The target is the transcriptional regulatory protein DegU from Bacteroidota.

Target sequence: MDSIRVHIVDDHTLFREGLKFLLSTTNYIPHIDESENGLESILNIANISPDIVLMDIEMPIMDGITATRQLMQTYPDLKIIALSMYGYEHYYSQMIDAGARGFLMKHSDFGEVQKAICEVYKGNTYFSPEILDAIIKNLYKKKDNKPIQTELTEREIEILYNICKGFSNAEIADNLCISKRTVDKHRENLLLKTESKNTAGLVIYAIKNGLFEV

Starting minibinder: QDEEEEEPGAELVFEFVDENEEDRERIRIALFKLRDGSYRIKLRIEDLDDPDRFKRFLIIYDTEEAAIEGLKYIMRRYLKEFGNIKEVLEELEQ

Folding the sequences together gives this model.
Amino acid sequence: MDSIRVHIVDDHTLFREGLKFLLSTTNYIPHIDESENGLESILNIANISPDIVLMDIEMPIMDGITATRQLMQTYPDLKIIALSMYGYEHYYSQMIDAGARGFLMKHSDFGEVQKAICEVYKGNTYFSPEILDAIIKNLYKKKDNKPIQTELTEREIEILYNICKGFSNAEIADNLCISKRTVDKHRENLLLKTESKNTAGLVIYAIKNGLFEV
Amino acid sequence: QDEEEEEPGAELVFEFVDENEEDRERIRIALFKLRDGSYRIKLRIEDLDDPDRFKRFLIIYDTEEAAIEGLKYIMRRYLKEFGNIKEVLEELEQ
Repeated sequence: MDSIRVHIVDDHTLFREGLKFLLSTTNYIPHIDESENGLESILNIANISPDIVLMDIEMPIMDGITATRQLMQTYPDLKIIALSMYGYEHYYSQMIDAGARGFLMKHSDFGEVQKAICEVYKGNTYFSPEILDAIIKNLYKKKDNKPIQTELTEREIEILYNICKGFSNAEIADNLCISKRTVDKHRENLLLKTESKNTAGLVIYAIKNGLFEV
Repeated sequence: QDEEEEEPGAELVFEFVDENEEDRERIRIALFKLRDGSYRIKLRIEDLDDPDRFKRFLIIYDTEEAAIEGLKYIMRRYLKEFGNIKEVLEELEQ
């Protein structure tokens, strides 16, 4: 089976066409479709029926965050990889909340793009190290003057590890044989205890404190 | 033809309906303002020869400015073959 249908959503024509060309050299990606913005993607997605969407974040007409939210409401099994020119925490945090499963910088080499497509197609999350590094630098600037002693429970550490591996709250519930509501509660406690605002902050906390290795 | 299933309090901001005899299509595009402050574009394209064959899109925006830009984009790019779309677009720009 293992043919992967890819849909590229990006308003920069040269980048989009260059990426399409590179992807076309990949044996398991025989079908590649394009859209110039998020609205165009929404209007055509049913006809395209992609396995993977490479979704640029900043686009005119409809940005990638707005498009991802709407696509995930209608197609909850759709797999979306965010493409970012910049590693801004706000952007990838919102893409995570919208349901994206992969996160790449636009200047990632092609091998990294291929790896992200394969991992996300399998149902895993792919998180570019460059995006993680940018998050870490921002956290150090913000948290230098607020040391807090916190102690995570064994269950909270277990959930944090699953978050770092890229599992959704529903997938974590299944993996640990607990309810989604219980996962939500532990996630709230994690955010409070680590003073994190979102999932990206939890991942950075885990790496910074040696609870997860990249 | 679809019935109105708008949420209570939805305000119709804009509507355009027309037919293209060459392509045998009828379109309706409408912009609604909802009570929660969001905006909804409803687009329906139907086959004049078979009313059971249609495409229907629901597009949601958080602000009026973004919704109007999306509406204009759809009209310029996908609906330019219908009626006096150019004149309608000029009115929306005001």

All structures and effects on binding here are computed predictions, and none has been tested by experiment.

Problem: The starting binder is our parent, the design to beat. Its Lys55, on strand 4, has no steady contact with the target. Does changing lysine 55 to phenylalanine push predicted affinity up or down?

Solution: Far down, so the parent stays. The model cannot place this design on the target with confidence. The contacts do not explain why the position is so sensitive.

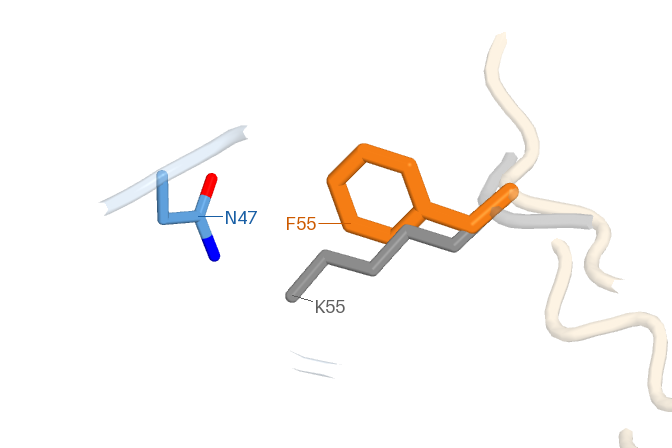
Lysine 55 to phenylalanine, laid onto the parent's pose near target Asn47, with the old side chain gray, the new one orange and the target blue. These views use one predicted model apiece and draw its polar contacts as dashes; only those that persist from model to model count as bonds in the text.

Problem: The binder's Phe57, on strand 4, rests against target Leu43, and its Ile74, on helix 1, against target Leu39. Is a design with phenylalanine 57 to arginine and isoleucine 74 to alanine a stronger binder than the parent?

Solution: No, it is predicted to be far weaker, and no reliable complex emerges. A charge beside one leucine and a gap beside the other probably spoil the hydrophobic fit, though we cannot divide the blame.

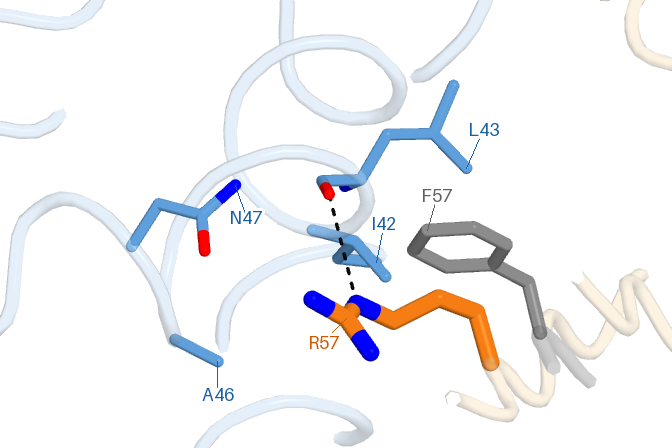
Phenylalanine 57 to arginine, with target Ile42, Leu43, Ala46 and Asn47.

Problem: Binder Tyr61, on strand 4, hydrogen-bonds to the backbone of target Ile61 and lies against target Met62. Is there any binding benefit from changing tyrosine 61 to phenylalanine?

Solution: No predicted benefit and no real harm, so tyrosine stays. Phe61 gives up the hydrogen bond but still meets Met62, while contacts shift around binder Tyr73, Arg77 and Tyr78. The ring seems to matter more than its hydroxyl.

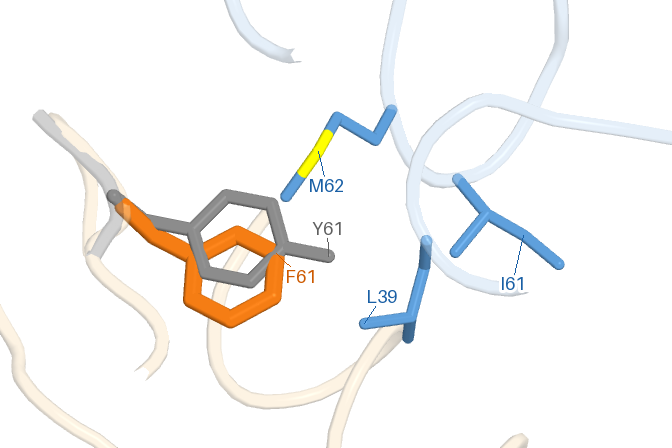
Tyrosine 61 to phenylalanine, with target Leu39, Ile61 and Met62.

Problem: On helix 1, binder Arg77 forms salt bridges with target Glu36 and Glu40. Is arginine 77 to glutamine better, worse or the same for binding?

Solution: Far worse in the prediction, with no dependable placement on the target. Glutamine is shorter and neutral, so it likely cannot replace arginine's hold on this acidic patch. We keep the parent.

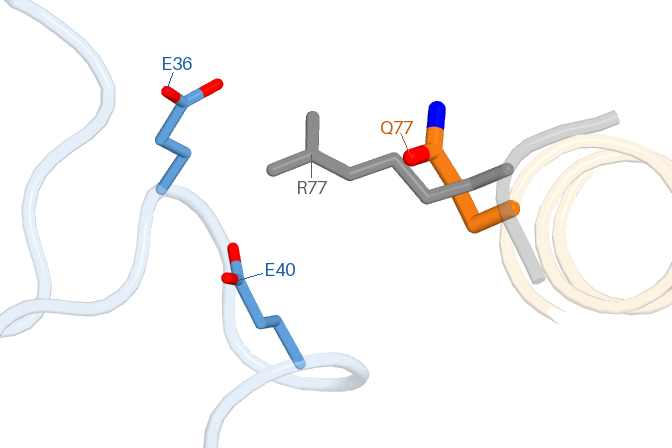
Arginine 77 to glutamine, with target Glu36 and Glu40.

Problem: Binder Glu81, farther along helix 1, makes no lasting target contact. Would changing glutamate 81 to lysine improve our binder?

Solution: Yes, it is a predicted improvement, and this design becomes the parent. Lys81 makes no lasting contact either, but binder Arg77 now lies against target Leu43 and hydrogen-bonds to target Asn44, giving up its salt bridge to Glu40. Binder Tyr73 loses its bond to target Asn37, and binder Tyr78 leaves target Leu43. The same shifts accompany Phe61 without any gain, so a likelier reason is that a positive charge suits the target's acidic patch even at a distance.

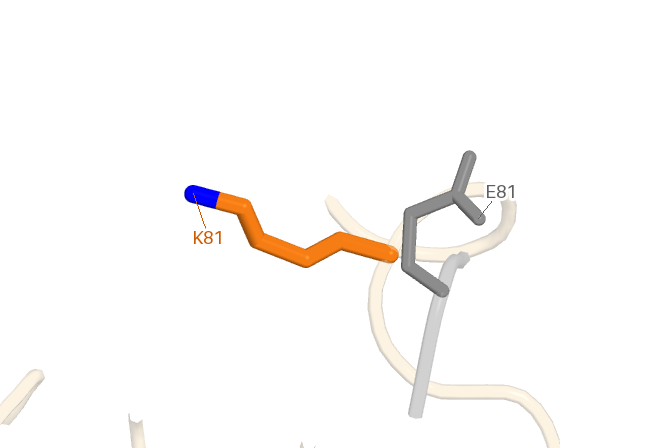
Glutamate 81 to lysine, with the earlier binder laid onto the new pose and no target residue close enough to draw.

Problem: Binder Val88 sits in helix 2, without a steady partner on the target. Which way do you expect valine 88 to proline to move affinity?

Solution: Up, by prediction, and Pro88 joins Lys81 in the parent. Proline gains no target contact, so the interface offers no explanation. Its ring restricts the backbone and might help set the local shape of the binder.

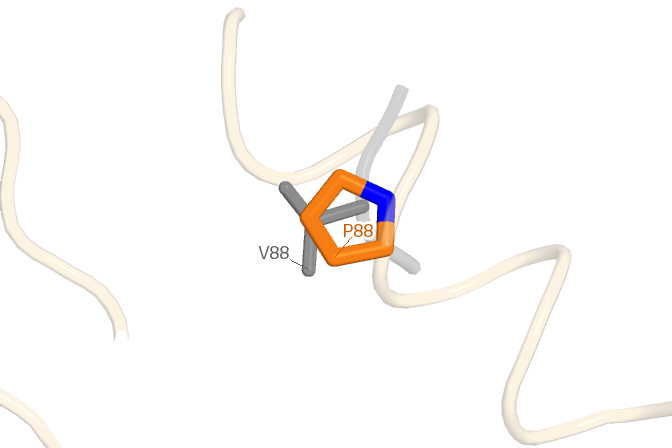
Valine 88 to proline, with no target residue close enough to draw.

Problem: Binder Tyr73, on helix 1, now lies against target Leu39 and Ile61. Does changing tyrosine 73 to glutamine make a stronger binder than the parent?

Solution: No, a far weaker one is predicted, and the model finds no convincing way to seat it. A flexible, polar amide is probably a poor substitute for a broad ring over two hydrophobic side chains.

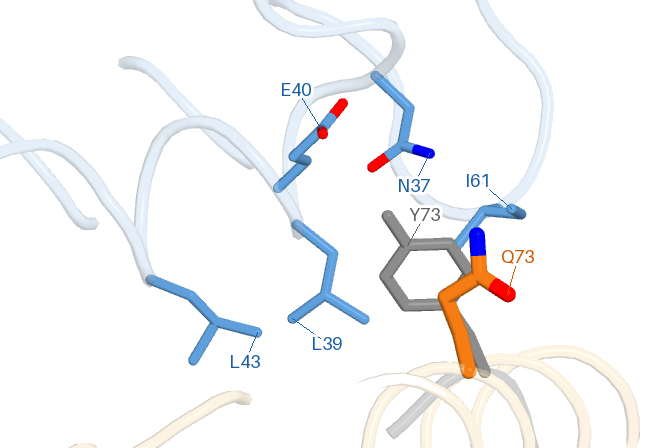
Tyrosine 73 to glutamine, with target Leu39, Glu40, Leu43 and Ile61.

Problem: One helical turn from Tyr73 and its contacts with target Leu39 and Ile61, binder Glu69 just grazes that same Ile61. Is there any benefit from glutamate 69 to arginine together with tyrosine 73 to phenylalanine?

Solution: None, the pair is a predicted liability and is dropped. Arg69 still only grazes Ile61, while Phe73 meets target Leu39, Glu40 and Ile61. Since the packing survives, the contacts do not explain the loss. Either the reversed charge or the missing hydroxyl could be responsible.

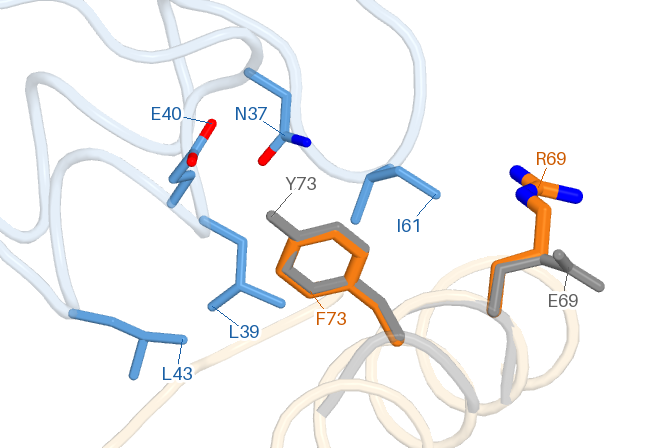
Tyrosine 73 to phenylalanine and glutamate 69 to arginine, with target Leu39, Glu40 and Ile61.

Problem: Binder Ile59, on strand 4, presses on target Leu39, while binder Glu69 skims target Ile61. Is a design with isoleucine 59 to glutamine and glutamate 69 to tyrosine better, worse or the same?

Solution: Its computed binding is far worse, and no trustworthy complex forms in the model. Putting a polar amide against Leu39 is a plausible cause, although Tyr69 may contribute.

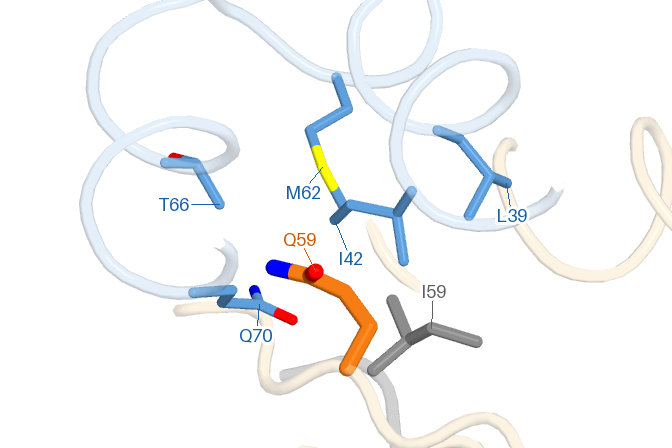
Isoleucine 59 to glutamine, laid onto the parent's pose near target Leu39, Ile42 and Met62.

Problem: Binder Arg77 touches target Leu43 and hydrogen-bonds to target Asn44, whereas binder Glu69 hardly reaches target Ile61. Would swapping the parent for a design with glutamate 69 to valine and arginine 77 to serine improve binding?

Solution: No, it is a predicted setback. Val69 does settle against Ile61, but the short Ser77 holds on to nothing in the target. Losing arginine's reach probably outweighs whatever valine adds, which agrees with the result for glutamine at 77.

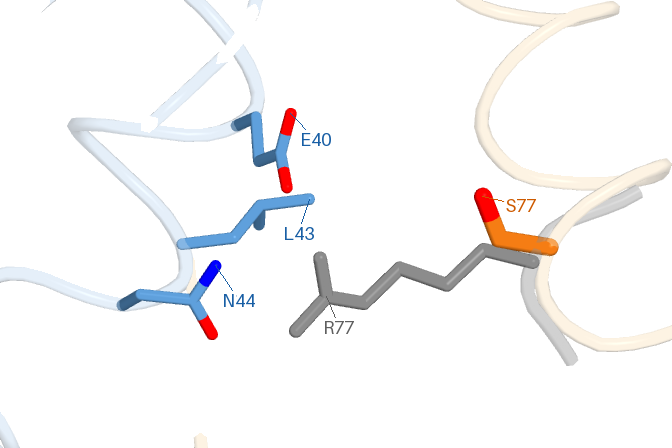
Arginine 77 to serine, with target Glu40, Leu43 and Asn44.

Problem: Binder Ile60, on strand 4, makes a backbone hydrogen bond to target Gln70, and binder Tyr73 covers target Leu39 and Ile61. Do isoleucine 60 to tyrosine and tyrosine 73 to tryptophan together push affinity up or down?

Solution: Up, the prediction says, and both enter the parent. Tyr60 keeps the backbone bond and also leans on Gln70. Trp73 spreads across target Leu39, Glu40, Leu43 and Ile61, while binder Phe57 loses contact with target Ile42 and binder Arg77 with target Leu43. The larger aromatic side chains likely bury more surface, but neither can take the credit alone.

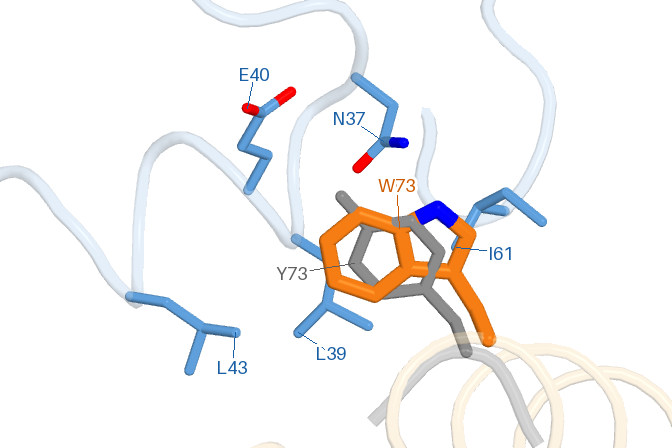
Tyrosine 73 to tryptophan, with target Leu39, Glu40, Leu43 and Ile61.

Problem: Binder Lys55 now brushes target Asn47, and binder Tyr61 still engages the target's Ile61 backbone and Met62. Is a design with lysine 55 to histidine and tyrosine 61 to valine stronger than the parent?

Solution: No, it is expected to be far weaker, and its position on the target is uncertain. Valine may be too short to replace the ring against Met62. Position 55 has already proved sensitive, however, so either change could be at fault.

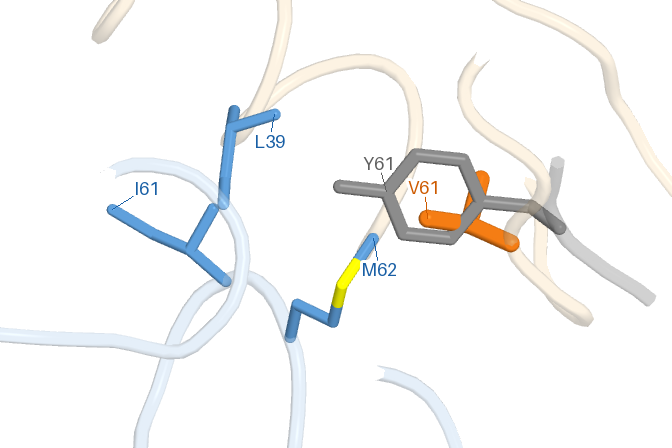
Tyrosine 61 to valine, with target Leu39, Ile61 and Met62.

Problem: Binder Glu21 lies in a loop and has no regular target contact. Is there any binding benefit from glutamate 21 to glutamine?

Solution: Neither benefit nor harm is predicted, and the parent stays. Gln21 also finds no partner, suggesting that the charge on this loop position matters little.

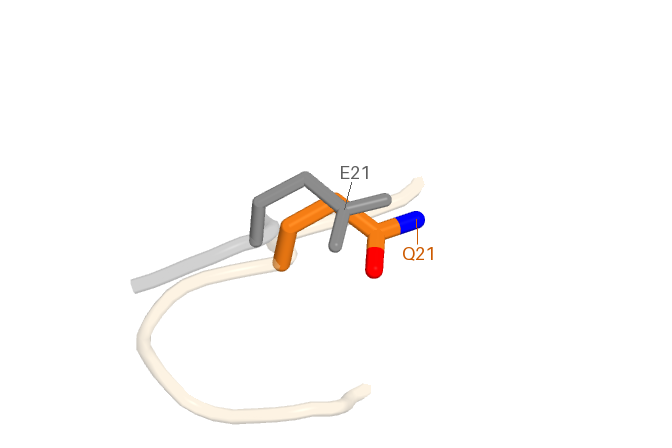
Glutamate 21 to glutamine, with no target residue close enough to draw.

Problem: Binder Leu58, on strand 4, makes only glancing contact with target Gln70. Can you tell me whether leucine 58 to glutamate is better, worse or the same?

Solution: About the same in the model, so leucine remains. Glu58 touches Gln70 just as lightly. Neighboring side chains on a strand point in opposite directions, so this one probably faces away from the hydrophobic contacts of binder Phe57 and Ile59.

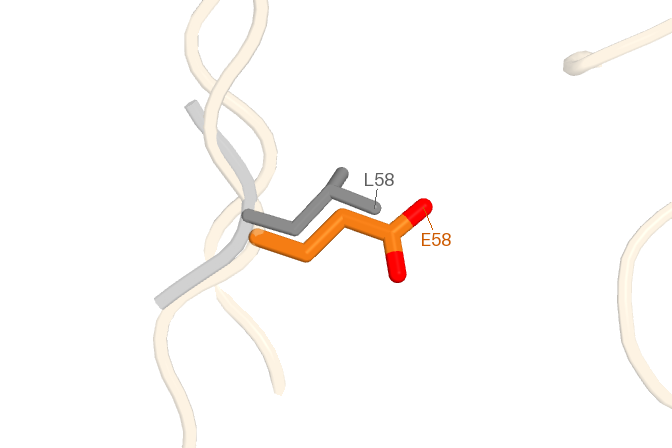
Leucine 58 to glutamate, with no target residue close enough to draw.

Problem: Binder Gly70, on helix 1, lies just within reach of target Leu39 and Ile61. Would changing glycine 70 to arginine improve on the parent?

Solution: No, it is a large predicted setback, with no credible bound arrangement. Having no side chain, glycine probably lets the helix approach the target closely. Arginine would force both bulk and charge into that hydrophobic space.

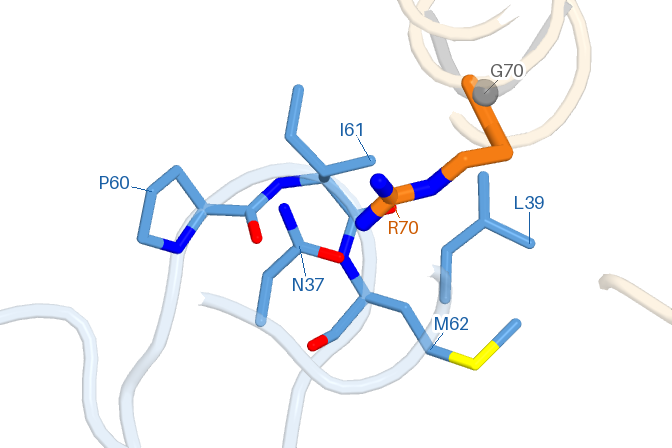
Glycine 70 to arginine, laid onto the parent's pose near target Leu39, Ile61 and Met62.

Problem: Return to binder Tyr61, with its hydrogen bond to the target's Ile61 backbone and its contact with target Met62. In your opinion, does tyrosine 61 to alanine alone push affinity up or down?

Solution: Predicted affinity falls sharply, and Ala61 has no steady contact with the target. Phenylalanine is tolerated here in the starting binder, so the missing ring is the likely cause. That would also fit the result for the design carrying Val61.

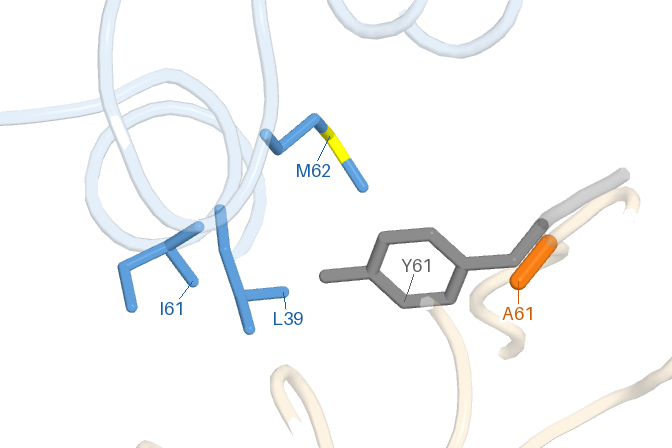
Tyrosine 61 to alanine, with target Leu39, Ile61 and Met62.

Problem: The binder's own Leu43, on strand 3, lightly touches the target's Leu43. Binder Tyr60 leans on target Gln70 and makes a backbone hydrogen bond to it. Do leucine 43 to glutamine and tyrosine 60 to asparagine give a stronger binder?

Solution: No, a weaker one by prediction, so the parent stands. Gln43 has no steady target contact, Asn60 retains both kinds of contact with Gln70, and binder Arg77 loses its bond to target Asn44. A polar residue at 43 may unsettle the binder's packing, or asparagine may cover less surface than tyrosine.

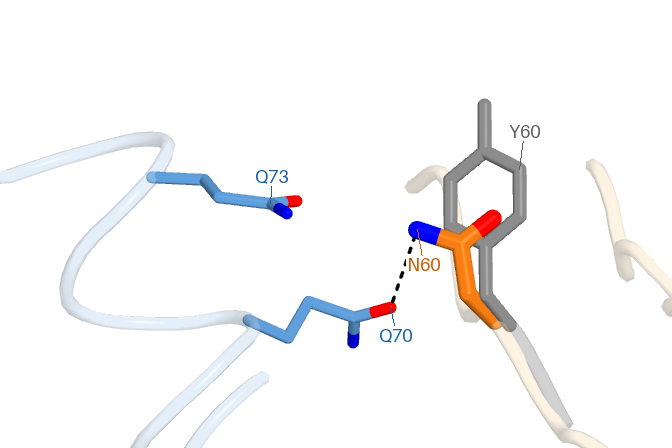
Tyrosine 60 to asparagine, with target Gln70 and Gln73.

The best design overall carries isoleucine 60 to tyrosine, tyrosine 73 to tryptophan, glutamate 81 to lysine and valine 88 to proline. It is predicted to bind far better than the start, and its interface is modeled with confidence.

Final sequence: QDEEEEEPGAELVFEFVDENEEDRERIRIALFKLRDGSYRIKLRIEDLDDPDRFKRFLIYYDTEEAAIEGLKWIMRRYLKKFGNIKEPLEELEQ

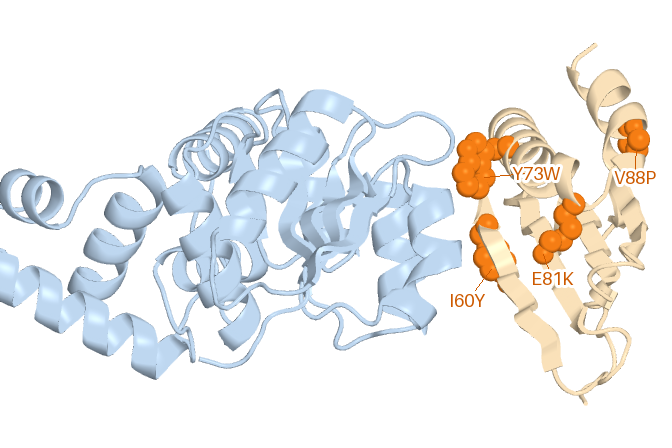
The whole final complex, with the target pale blue, the binder pale orange and the side chains that differ from the start as orange spheres.

So what does DegU want from a binder? The predictions favor a hydrophobic face, built from strand 4 and helix 1, over target Leu39, Leu43, Ile61 and Met62. On the binder, that means Phe57, aliphatic side chains at 59 and 74, an aromatic ring at 61 and a broad ring at 73, where tryptophan does best when paired with Tyr60 against target Gln70. The evidence for 57, 59 and 74 comes only from paired changes.

At the polar edge, the predictions favor a long, positive side chain at 77, where the final design's arginine forms a salt bridge with target Glu40 and a hydrogen bond with target Asn44. They also favor binder Lys81 and Pro88, and keeping Lys55, although direct contacts explain none of these. They argue against polar or charged replacements within the hydrophobic face, shortened side chains at 61 or 77, and a bulky, charged residue in place of Gly70.